Editing a nanobody against topoisomerase 6 subunit A

The surface this binder covers is mostly helical and rich in acidic side chains, with hydrophobic residues among them and a lysine in an adjoining loop. It belongs to type 2 DNA topoisomerase 6 subunit A from Methanomicrobia, and the sequence used may be just one domain of that protein. Every structure and every verdict on binding here comes from computation, and none from experiment.

Target: MNEELGIPVAVFTDGDPWSYRIYASVAYGAIKSAHLSEFMATPAAKFLGLQPSDIVEYELSTDKLTEQDIGALRSELSDPRFESEYWKEQIQLQLDIGKKAEQQAFAGKGLDFVTEVYLPNRLKEMGMI

Starting nanobody (VHH): QVQLQESGGGLVQAGGSLRLSCAASGSTSDIRYMGWYRQAPGKQREFVAISNRDNGDYAGSVKGRFTISRDNAKNTVYLQMNSLEPEDTAVYYCNVRLRYRSYWGQGTQVTVSA

Backbone model:
Amino acid sequence: MNEELGIPVAVFTDGDPWSYRIYASVAYGAIKSAHLSEFMATPAAKFLGLQPSDIVEYELSTDKLTEQDIGALRSELSDPRFESEYWKEQIQLQLDIGKKAEQQAFAGKGLDFVTEVYLPNRLKEMGMI
Amino acid sequence: QVQLQESGGGLVQAGGSLRLSCAASGSTSDIRYMGWYRQAPGKQREFVAISNRDNGDYAGSVKGRFTISRDNAKNTVYLQMNSLEPEDTAVYYCNVRLRYRSYWGQGTQVTVSA
């Protein structure tokens, strides 16, 4: 009943730089406070996806990155909220392949793919189940 | 630690073919993706291809001419390069990606003469 239960928050978004910024705002707050990096060691939320690597792993349908997307991703490489080795690898991979995907890209995998395969795998990878 | 050994580079005439290989050794169980990058003199390194297992994705400039494949039992990635053009001249680097880091080979030279 109470918010004091400490239930973990998980975020599942599209696979584009703007969605990663939404995740970062949920997990860490606005960019202005990012200079307080010691407070950023324990994010308030976990990122489930859509990961840039999911595009390769599951051969998802995609769109090309726009120039604005590329600029945003490059800015994220120097953003303290994305300084983990995980984020550096994912952002660099997305820049390399030049592609982005929406969550609906999973629709081509069948009705149950997200619930039966994708989310369980991600939760296991993150130690949440 | 992952160590990478590229091979298969060389000199070839335009229109010809080469097959590059890259074998990974060491702590290889966590390798998720293997791929190829290239760097021509005076240019930045650029993406060529990446593979999760036997499927791949390609830079637009090589799609239809290059094919990436893996022998997962040997932790080896291949790049079959067909219809080579002088613009493909570069040092080709193998790259492997784990969940949280990547490793690079020392590179193998490919030279395509007109």
């Amino acid at each position: 009943m109470n918010e004091e239960l400490g239930i973990p928050v998980a975020v599942f978004t599209d696979g584009d730089p703007w969605s990663y910024r939404i995740y970062a705002s949920v997990a860490y707050g606005a960019i202005k406070s990012a200079h307080l990096s010691e407070f950023m060691a324990t994010p308030a939320a976990k990122f489930l996806g859509l990961q840039p690597s999911d595009i390769v792993e599951y051969e998802l349908s995609t769109d090309k990155l726009t120039e604005q997307d590329i600029g945003a991703l490059r800015s994220e490489l120097s953003d303290p909220r994305f300084e983990s080795e995980y984020w550096k690898e994912q952002i660099q991979l997305q820049l390399d392949i030049g592609k982005k995907a929406e969550q609906q890209a999973f629709a081509g995998k069948g009705l149950d793919f997200v619930t039966e395969v994708y989310l369980p795998n991600r939760l296991k990878e993150m130690g949440m189940i | 630690q992952v160590q990478l050994q590229e091979s298969g580079g060389g000199l070839v005439q335009a229109g010809g073919s080469l097959r590059l290989s890259c074998a990974a050794s060491g702590s290889t169980s966590d390798i998720r993706y293997m791929g190829w990058y290239r760097q021509a003199p005076g240019k930045q390194r650029e993406f060529v291809a990446i593979s999760n297992r036997d499927n791949g994705d390609y830079a637009g400039s090589v799609k239809g001419r290059f094919t990436i494949s893996r022998d997962n039992a040997k932790n080896t990635v291949y790049l079959q390069m067909n219809s080579l053009e002088p613009e493909d001249t570069a040092v080709y680097y193998c790259n492997v990606r784990l969940r949280y880091r990547s490793y690079w080979g020392q590179g193998t030279q490919v030279t395509v003469s007109a």

Residues are numbered sequentially along each chain, without an antibody numbering scheme. Each mutant is made from, and compared with, the template, meaning the best design so far.

1. True or false: R101→T strengthens binding to the target. False; predicted binding gets much weaker. The binder's R101, in CDR3, only grazes the target's E89, yet with threonine there the nanobody cannot be placed with confidence. So faint a contact does not explain the loss, though a positive charge may be useful near this acidic surface.

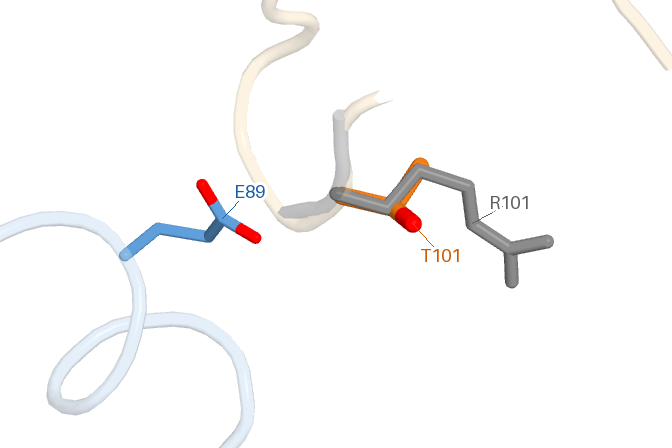
R101→T beside the target's E89, with the old side chain gray, the new one orange and target residues blue. Only one of the repeated predictions is pictured each time, with dashes for its possible hydrogen bonds; the text follows the consensus of the predictions, so the two can differ.

2. Does the S102→E mutant still hold onto the target as well as before? No, it is predicted to hold on far less well. In the template, this CDR3 serine hydrogen-bonds to the target's E89 through its backbone and its side chain. The mutant has no reliable binding pose, plausibly because glutamate replaces a hydrogen-bond donor with a charge that repels E89.

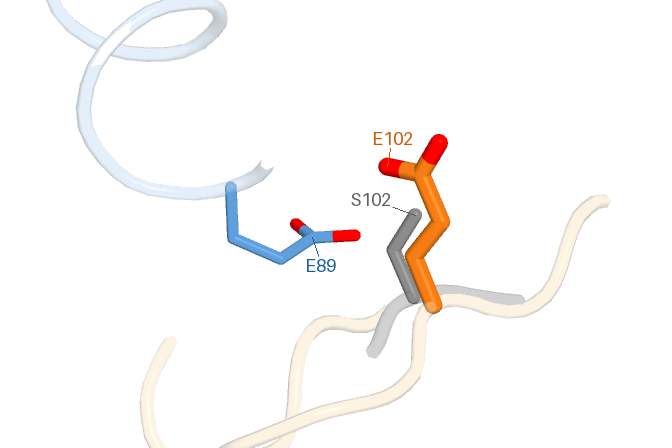
S102→E near the target's E89, with the mutant laid onto the earlier design's pose.

3. Does S102→H favour or disfavour binding? It strongly disfavours predicted binding. The serine's hydrogen bonding to the target's E89 again gives way to an uncertain placement. Histidine can donate a hydrogen bond, but its ring may be too bulky to do so from where the small hydroxyl sits.

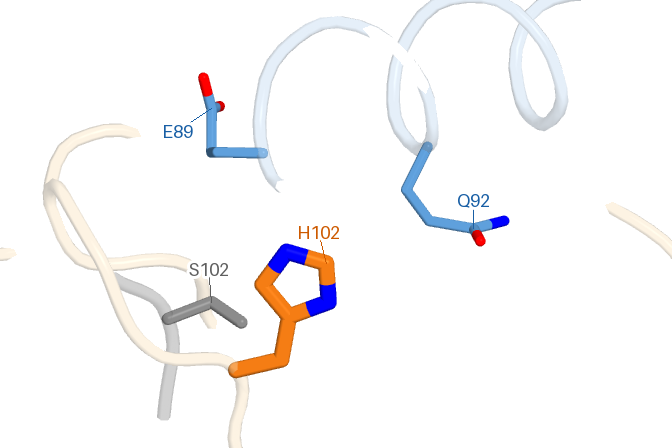
S102→H with the target's E89 and Q92.

4. Suppose R99→Y were present: would the nanobody become a poorer binder? Yes, a poorer one in the model. The binder's R99, in CDR3, rests against the target's E125, whereas tyrosine hydrogen-bonds to the target's R122. The contacts do not show why this exchange is unfavourable, but a new hydrogen bond is no guarantee of a gain.

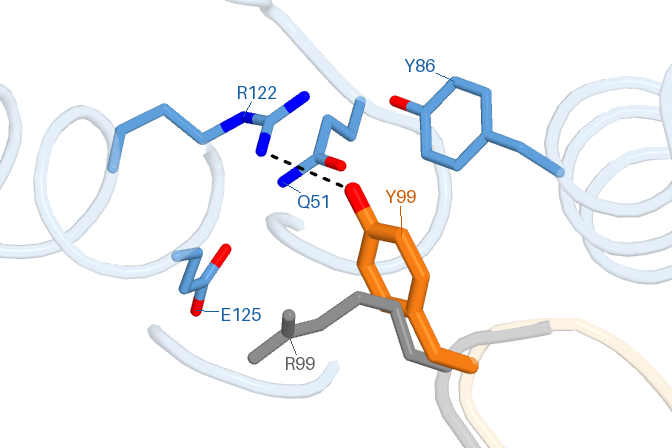
R99→Y among the target's Q51, Y86, R122 and E125.

5. Is S102→A likely to be harmful to binding? Yes, it is predicted to be very harmful. Alanine removes just the hydroxyl that bonds to the target's E89, adding neither bulk nor charge, and still no convincing pose emerges. Together with the glutamate and histidine mutants, this suggests that the position needs a small hydrogen-bond donor.

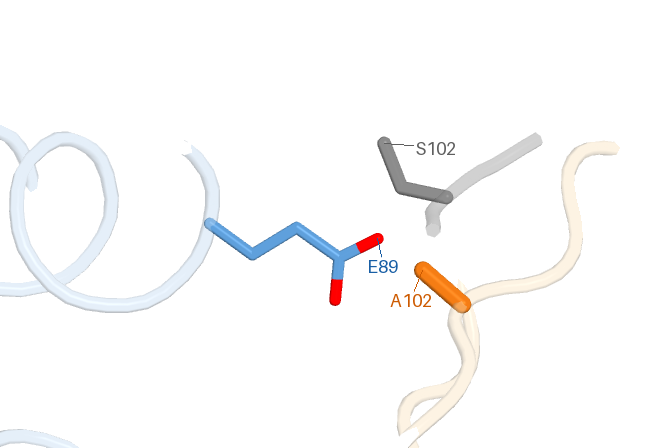
S102→A next to the target's E89.

6. What does N52→V do to target engagement? Stronger engagement is predicted. In CDR2, asparagine hydrogen-bonds to the backbone of the target's V56, while valine packs against V56 and E57, probably a better match for that nonpolar side chain and the stem of the glutamate. The binder's I50 now reaches the target's L93, and its R53 leans on the target's E57. Its Y33 lets go of the target's V56, E57 and S53 backbone, and bonds to the S53 side chain instead. This mutant becomes the template.

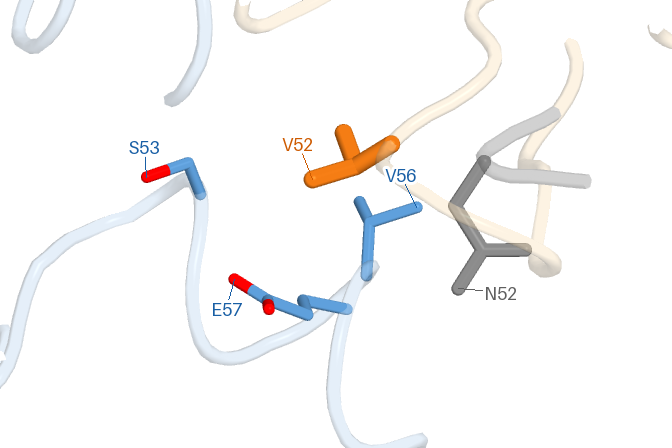
N52→V with the target's S53, V56 and E57.

7. True or false: Y33→F strengthens binding. False; predicted binding is essentially unchanged. The CDR1 tyrosine hydrogen-bonds to the target's S53 and Q90 and lies against S53. Phenylalanine cannot make those bonds but packs on S53, E89 and L93. Elsewhere, the binder's D57 loses touch with the target's I97, and its Y100 with the target's Y86. The ring's extra packing may offset these losses. The template keeps its tyrosine.

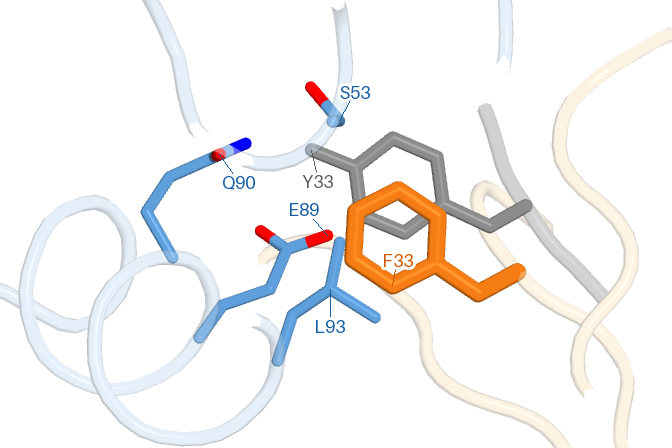
Y33→F amid the target's S53, E89, Q90 and L93.

8. Does the R32→N mutant hold on as well as the template? Yes, about as well by prediction. The CDR1 arginine forms a salt bridge with the target's E125, and asparagine makes no lasting contact. That bridge apparently adds little by itself, perhaps because water competes for the charges. The edit is not carried forward.

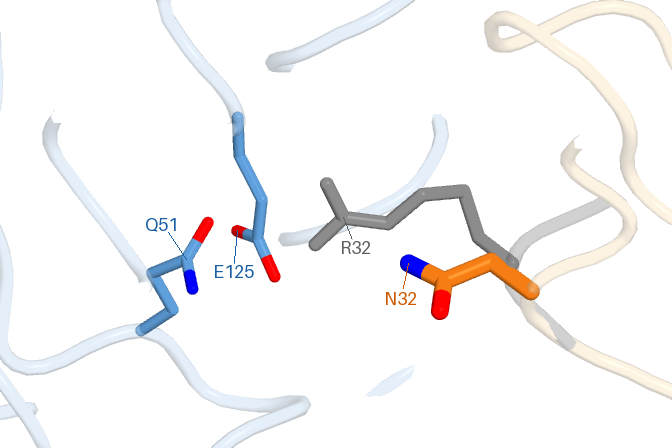
R32→N near the target's Q51 and E125.

9. Does I50→L favour or disfavour binding? It disfavours binding in the model. Either side chain at this CDR2 position packs against the target's L93, and in the mutant the binder's Y33 touches L93 as well. The contacts do not account for the decline; isoleucine's branch close to the backbone may simply fit better.

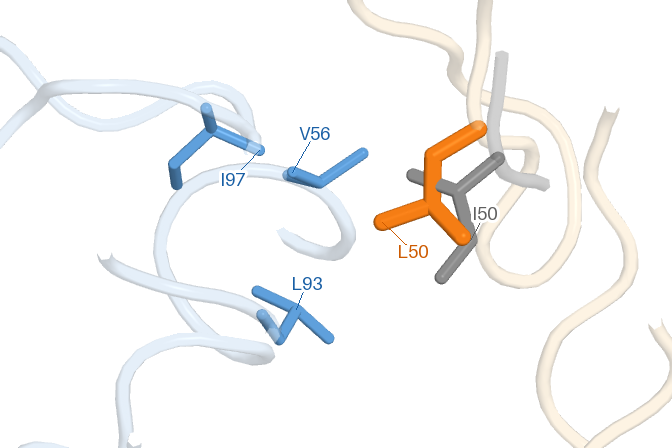
I50→L with the target's V56, L93 and I97.

10. With N55→V present, would the nanobody be a poorer binder? Yes, a much poorer one is predicted. This CDR2 asparagine hydrogen-bonds to the backbone of the target's E57 and lies against E59. With valine, the docking becomes unreliable. Valine's side chain cannot supply that bond, and its branching may also strain the loop, so the swap that helps at binder position 52 does not transfer here.

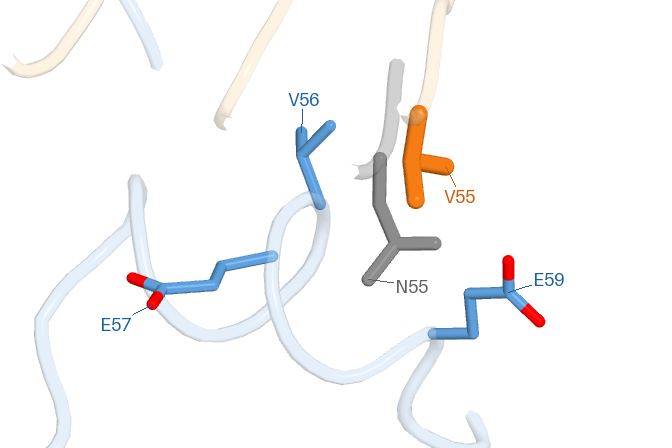
N55→V beside the target's V56, E57 and E59.

11. Is D57→F likely to harm binding? Yes, the expected harm is large. The binder's D57, in CDR2, packs against the target's V56 and I97 and forms a salt bridge with its K99. Phenylalanine touches the same residues but has no charge to pair with the lysine. The binder's I50 also leaves the target's L93, and its K63 moves away from the like-charged K99. The lost bridge and disturbed packing probably outweigh anything the ring offers.

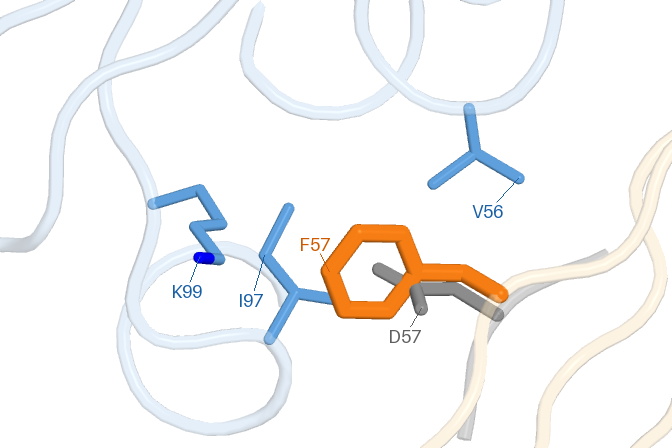
D57→F against the target's V56, I97 and K99.

12. What is the consequence of R97→A for engagement? Far weaker engagement is predicted. In the template, this CDR3 arginine makes a salt bridge with the target's D96. The mutant settles into a different pose, with alanine against the target's V56. The long side chain seems to help set the nanobody's orientation, though this edit cannot separate the effect of charge from that of size.

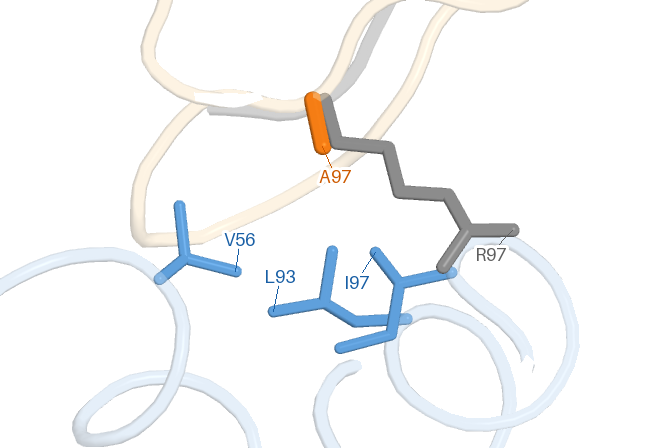
R97→A with the target's V56, L93 and I97, the old binder laid onto the new pose.

13. True or false: N55→R strengthens binding. False; modelled binding gets weaker. Arginine packs along the target's V56, E57 and E59 and forms a salt bridge with E59, but it gives up asparagine's hydrogen bond to the E57 backbone. Since valine also does poorly here, that compact backbone bond appears to matter more than added packing or charge.

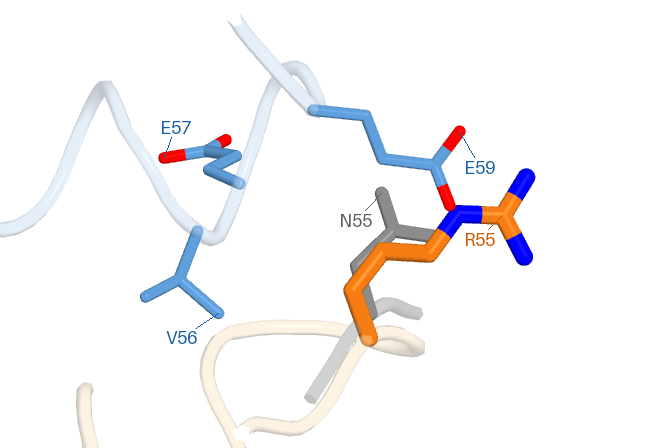
N55→R alongside the target's V56, E57 and E59.

14. Does the R32→K mutant still hold on as well as before? Yes, and even better, according to the prediction. Arginine pairs with the target's E125, while lysine bridges E125 and the target's E57. The binder's Y33 also gains a hydrogen bond to the target's E89, and its Y100 comes to rest on the target's E85 and E89. Given that asparagine is tolerated here, the benefit probably comes from lysine's particular fit and the accompanying shifts, more than from charge alone. The edit joins the template.

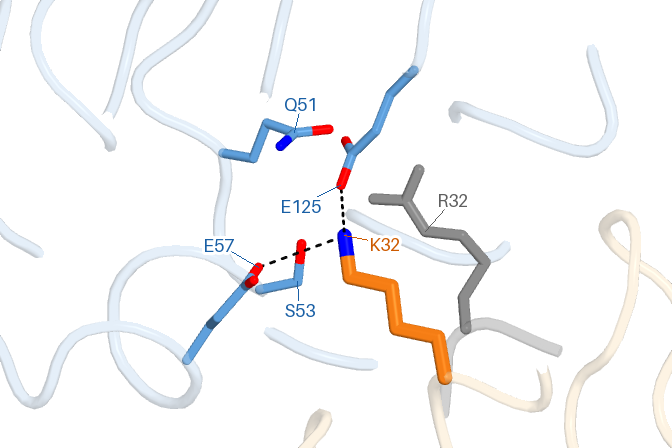
R32→K with the target's Q51, S53, E57 and E125.

15. Does R99→E favour or disfavour binding? It favours predicted binding. The binder's R99 has no steady target contact in this template, nor does the glutamate, and the binder's R97 loses its salt bridge to the target's D96. These contacts do not explain the gain. Glutamate might act indirectly on the arginine-rich CDR3 loop in a way tyrosine does not. The mutant becomes the template, suggesting that R97 matters for more than its bridge to D96.

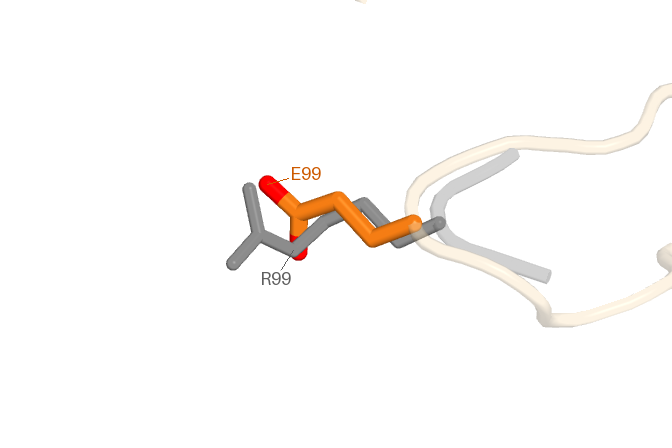
R99→E, with no target residue close enough to be drawn.

16. Suppose R53→L were present: would this be a poorer binder? Yes, it is computed to be poorer. The binder's R53, in CDR2, lies against the target's E57 and forms salt bridges with E57 and E125. Leucine keeps only the packing, which suggests that positive charge is what this acidic spot rewards.

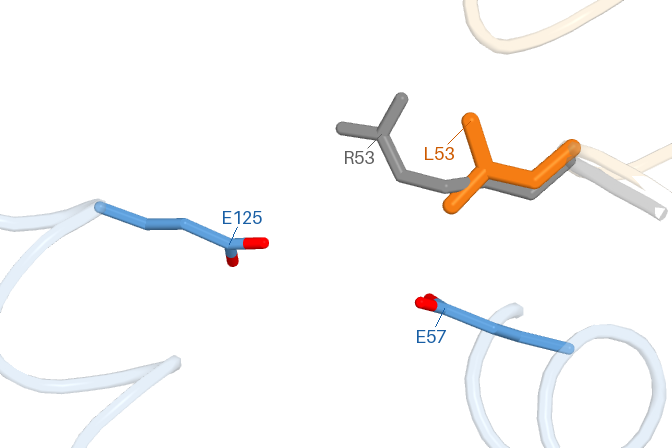
R53→L facing the target's E57 and E125.

17. Is G56→E likely to be harmful to binding? Yes, severely so in the model. At this CDR2 position, glycine and glutamate alike only brush the target's V56. Farther off, the binder's Y33 loses its hydrogen bond and packing with the target's E89, and its Y100 leaves the target's E85. Glycine may allow a loop shape that seats the whole nanobody, or the added negative charge may be unwelcome.

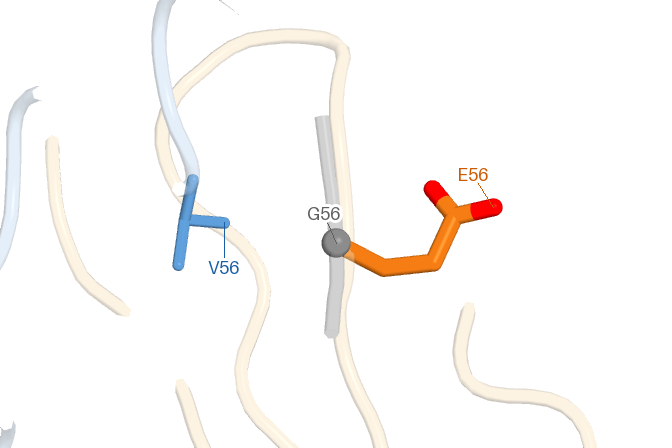
G56→E near the target's V56.

18. What does S29→F mean for engagement? The prediction is essentially no change. Neither serine nor phenylalanine at this CDR1 position stays in contact with the target, so the ring presumably has nothing to pack against. The template stays as it is.

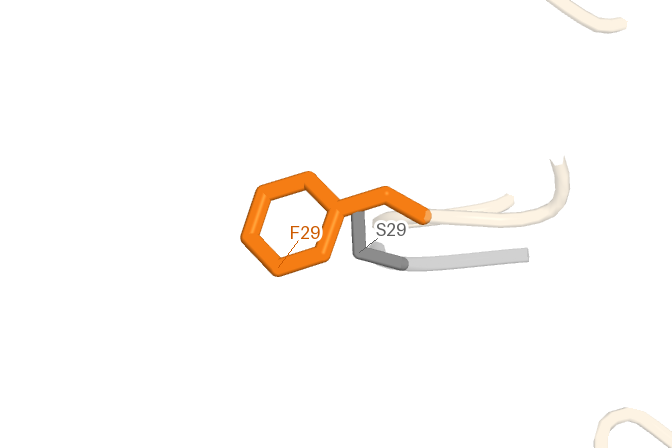
S29→F, with no target residue near enough to be shown.

The best design is mutant 15, which carries R32→K + N52→V + R99→E. It is predicted to bind far better than the starting nanobody, with a confidently modelled interface.

Final sequence: QVQLQESGGGLVQAGGSLRLSCAASGSTSDIKYMGWYRQAPGKQREFVAISVRDNGDYAGSVKGRFTISRDNAKNTVYLQMNSLEPEDTAVYYCNVRLEYRSYWGQGTQVTVSA

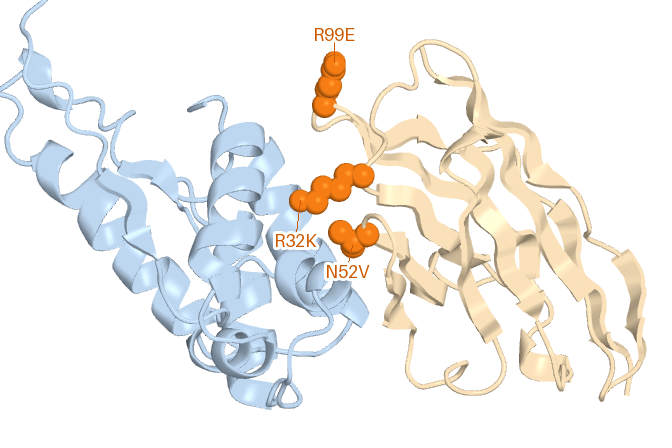
The whole final complex, with the target pale blue, the binder pale orange and the side chains that differ from the start as orange spheres.

The predictions favour a binder that meets this target's acids with well-placed donors and positive charges. Lysine at binder position 32 and arginine at 53 pair with the target's E57 and E125, while asparagine at 55 bonds to the E57 backbone. The target's K99 calls for the opposite charge, supplied by aspartate at binder position 57.

For the hydrophobic residues, the predictions favour compact branched side chains: the binder's V52 on the target's V56, and its I50 on the target's L93. Either tyrosine or phenylalanine serves at binder position 33. The binder's Y37 and F47, in the framework, and its Y100 also contact the target, but are untested.

In CDR3, the predictions favour glutamate at 99, for unclear reasons, and keeping R97, R101 and S102, although the last two are tested only in the starting design. The edits to avoid are those that shorten these arginines, remove the serine's hydroxyl, replace the binder's G56 with glutamate, or trade a backbone bond at 55 or a salt bridge at 53 or 57 for nonpolar bulk.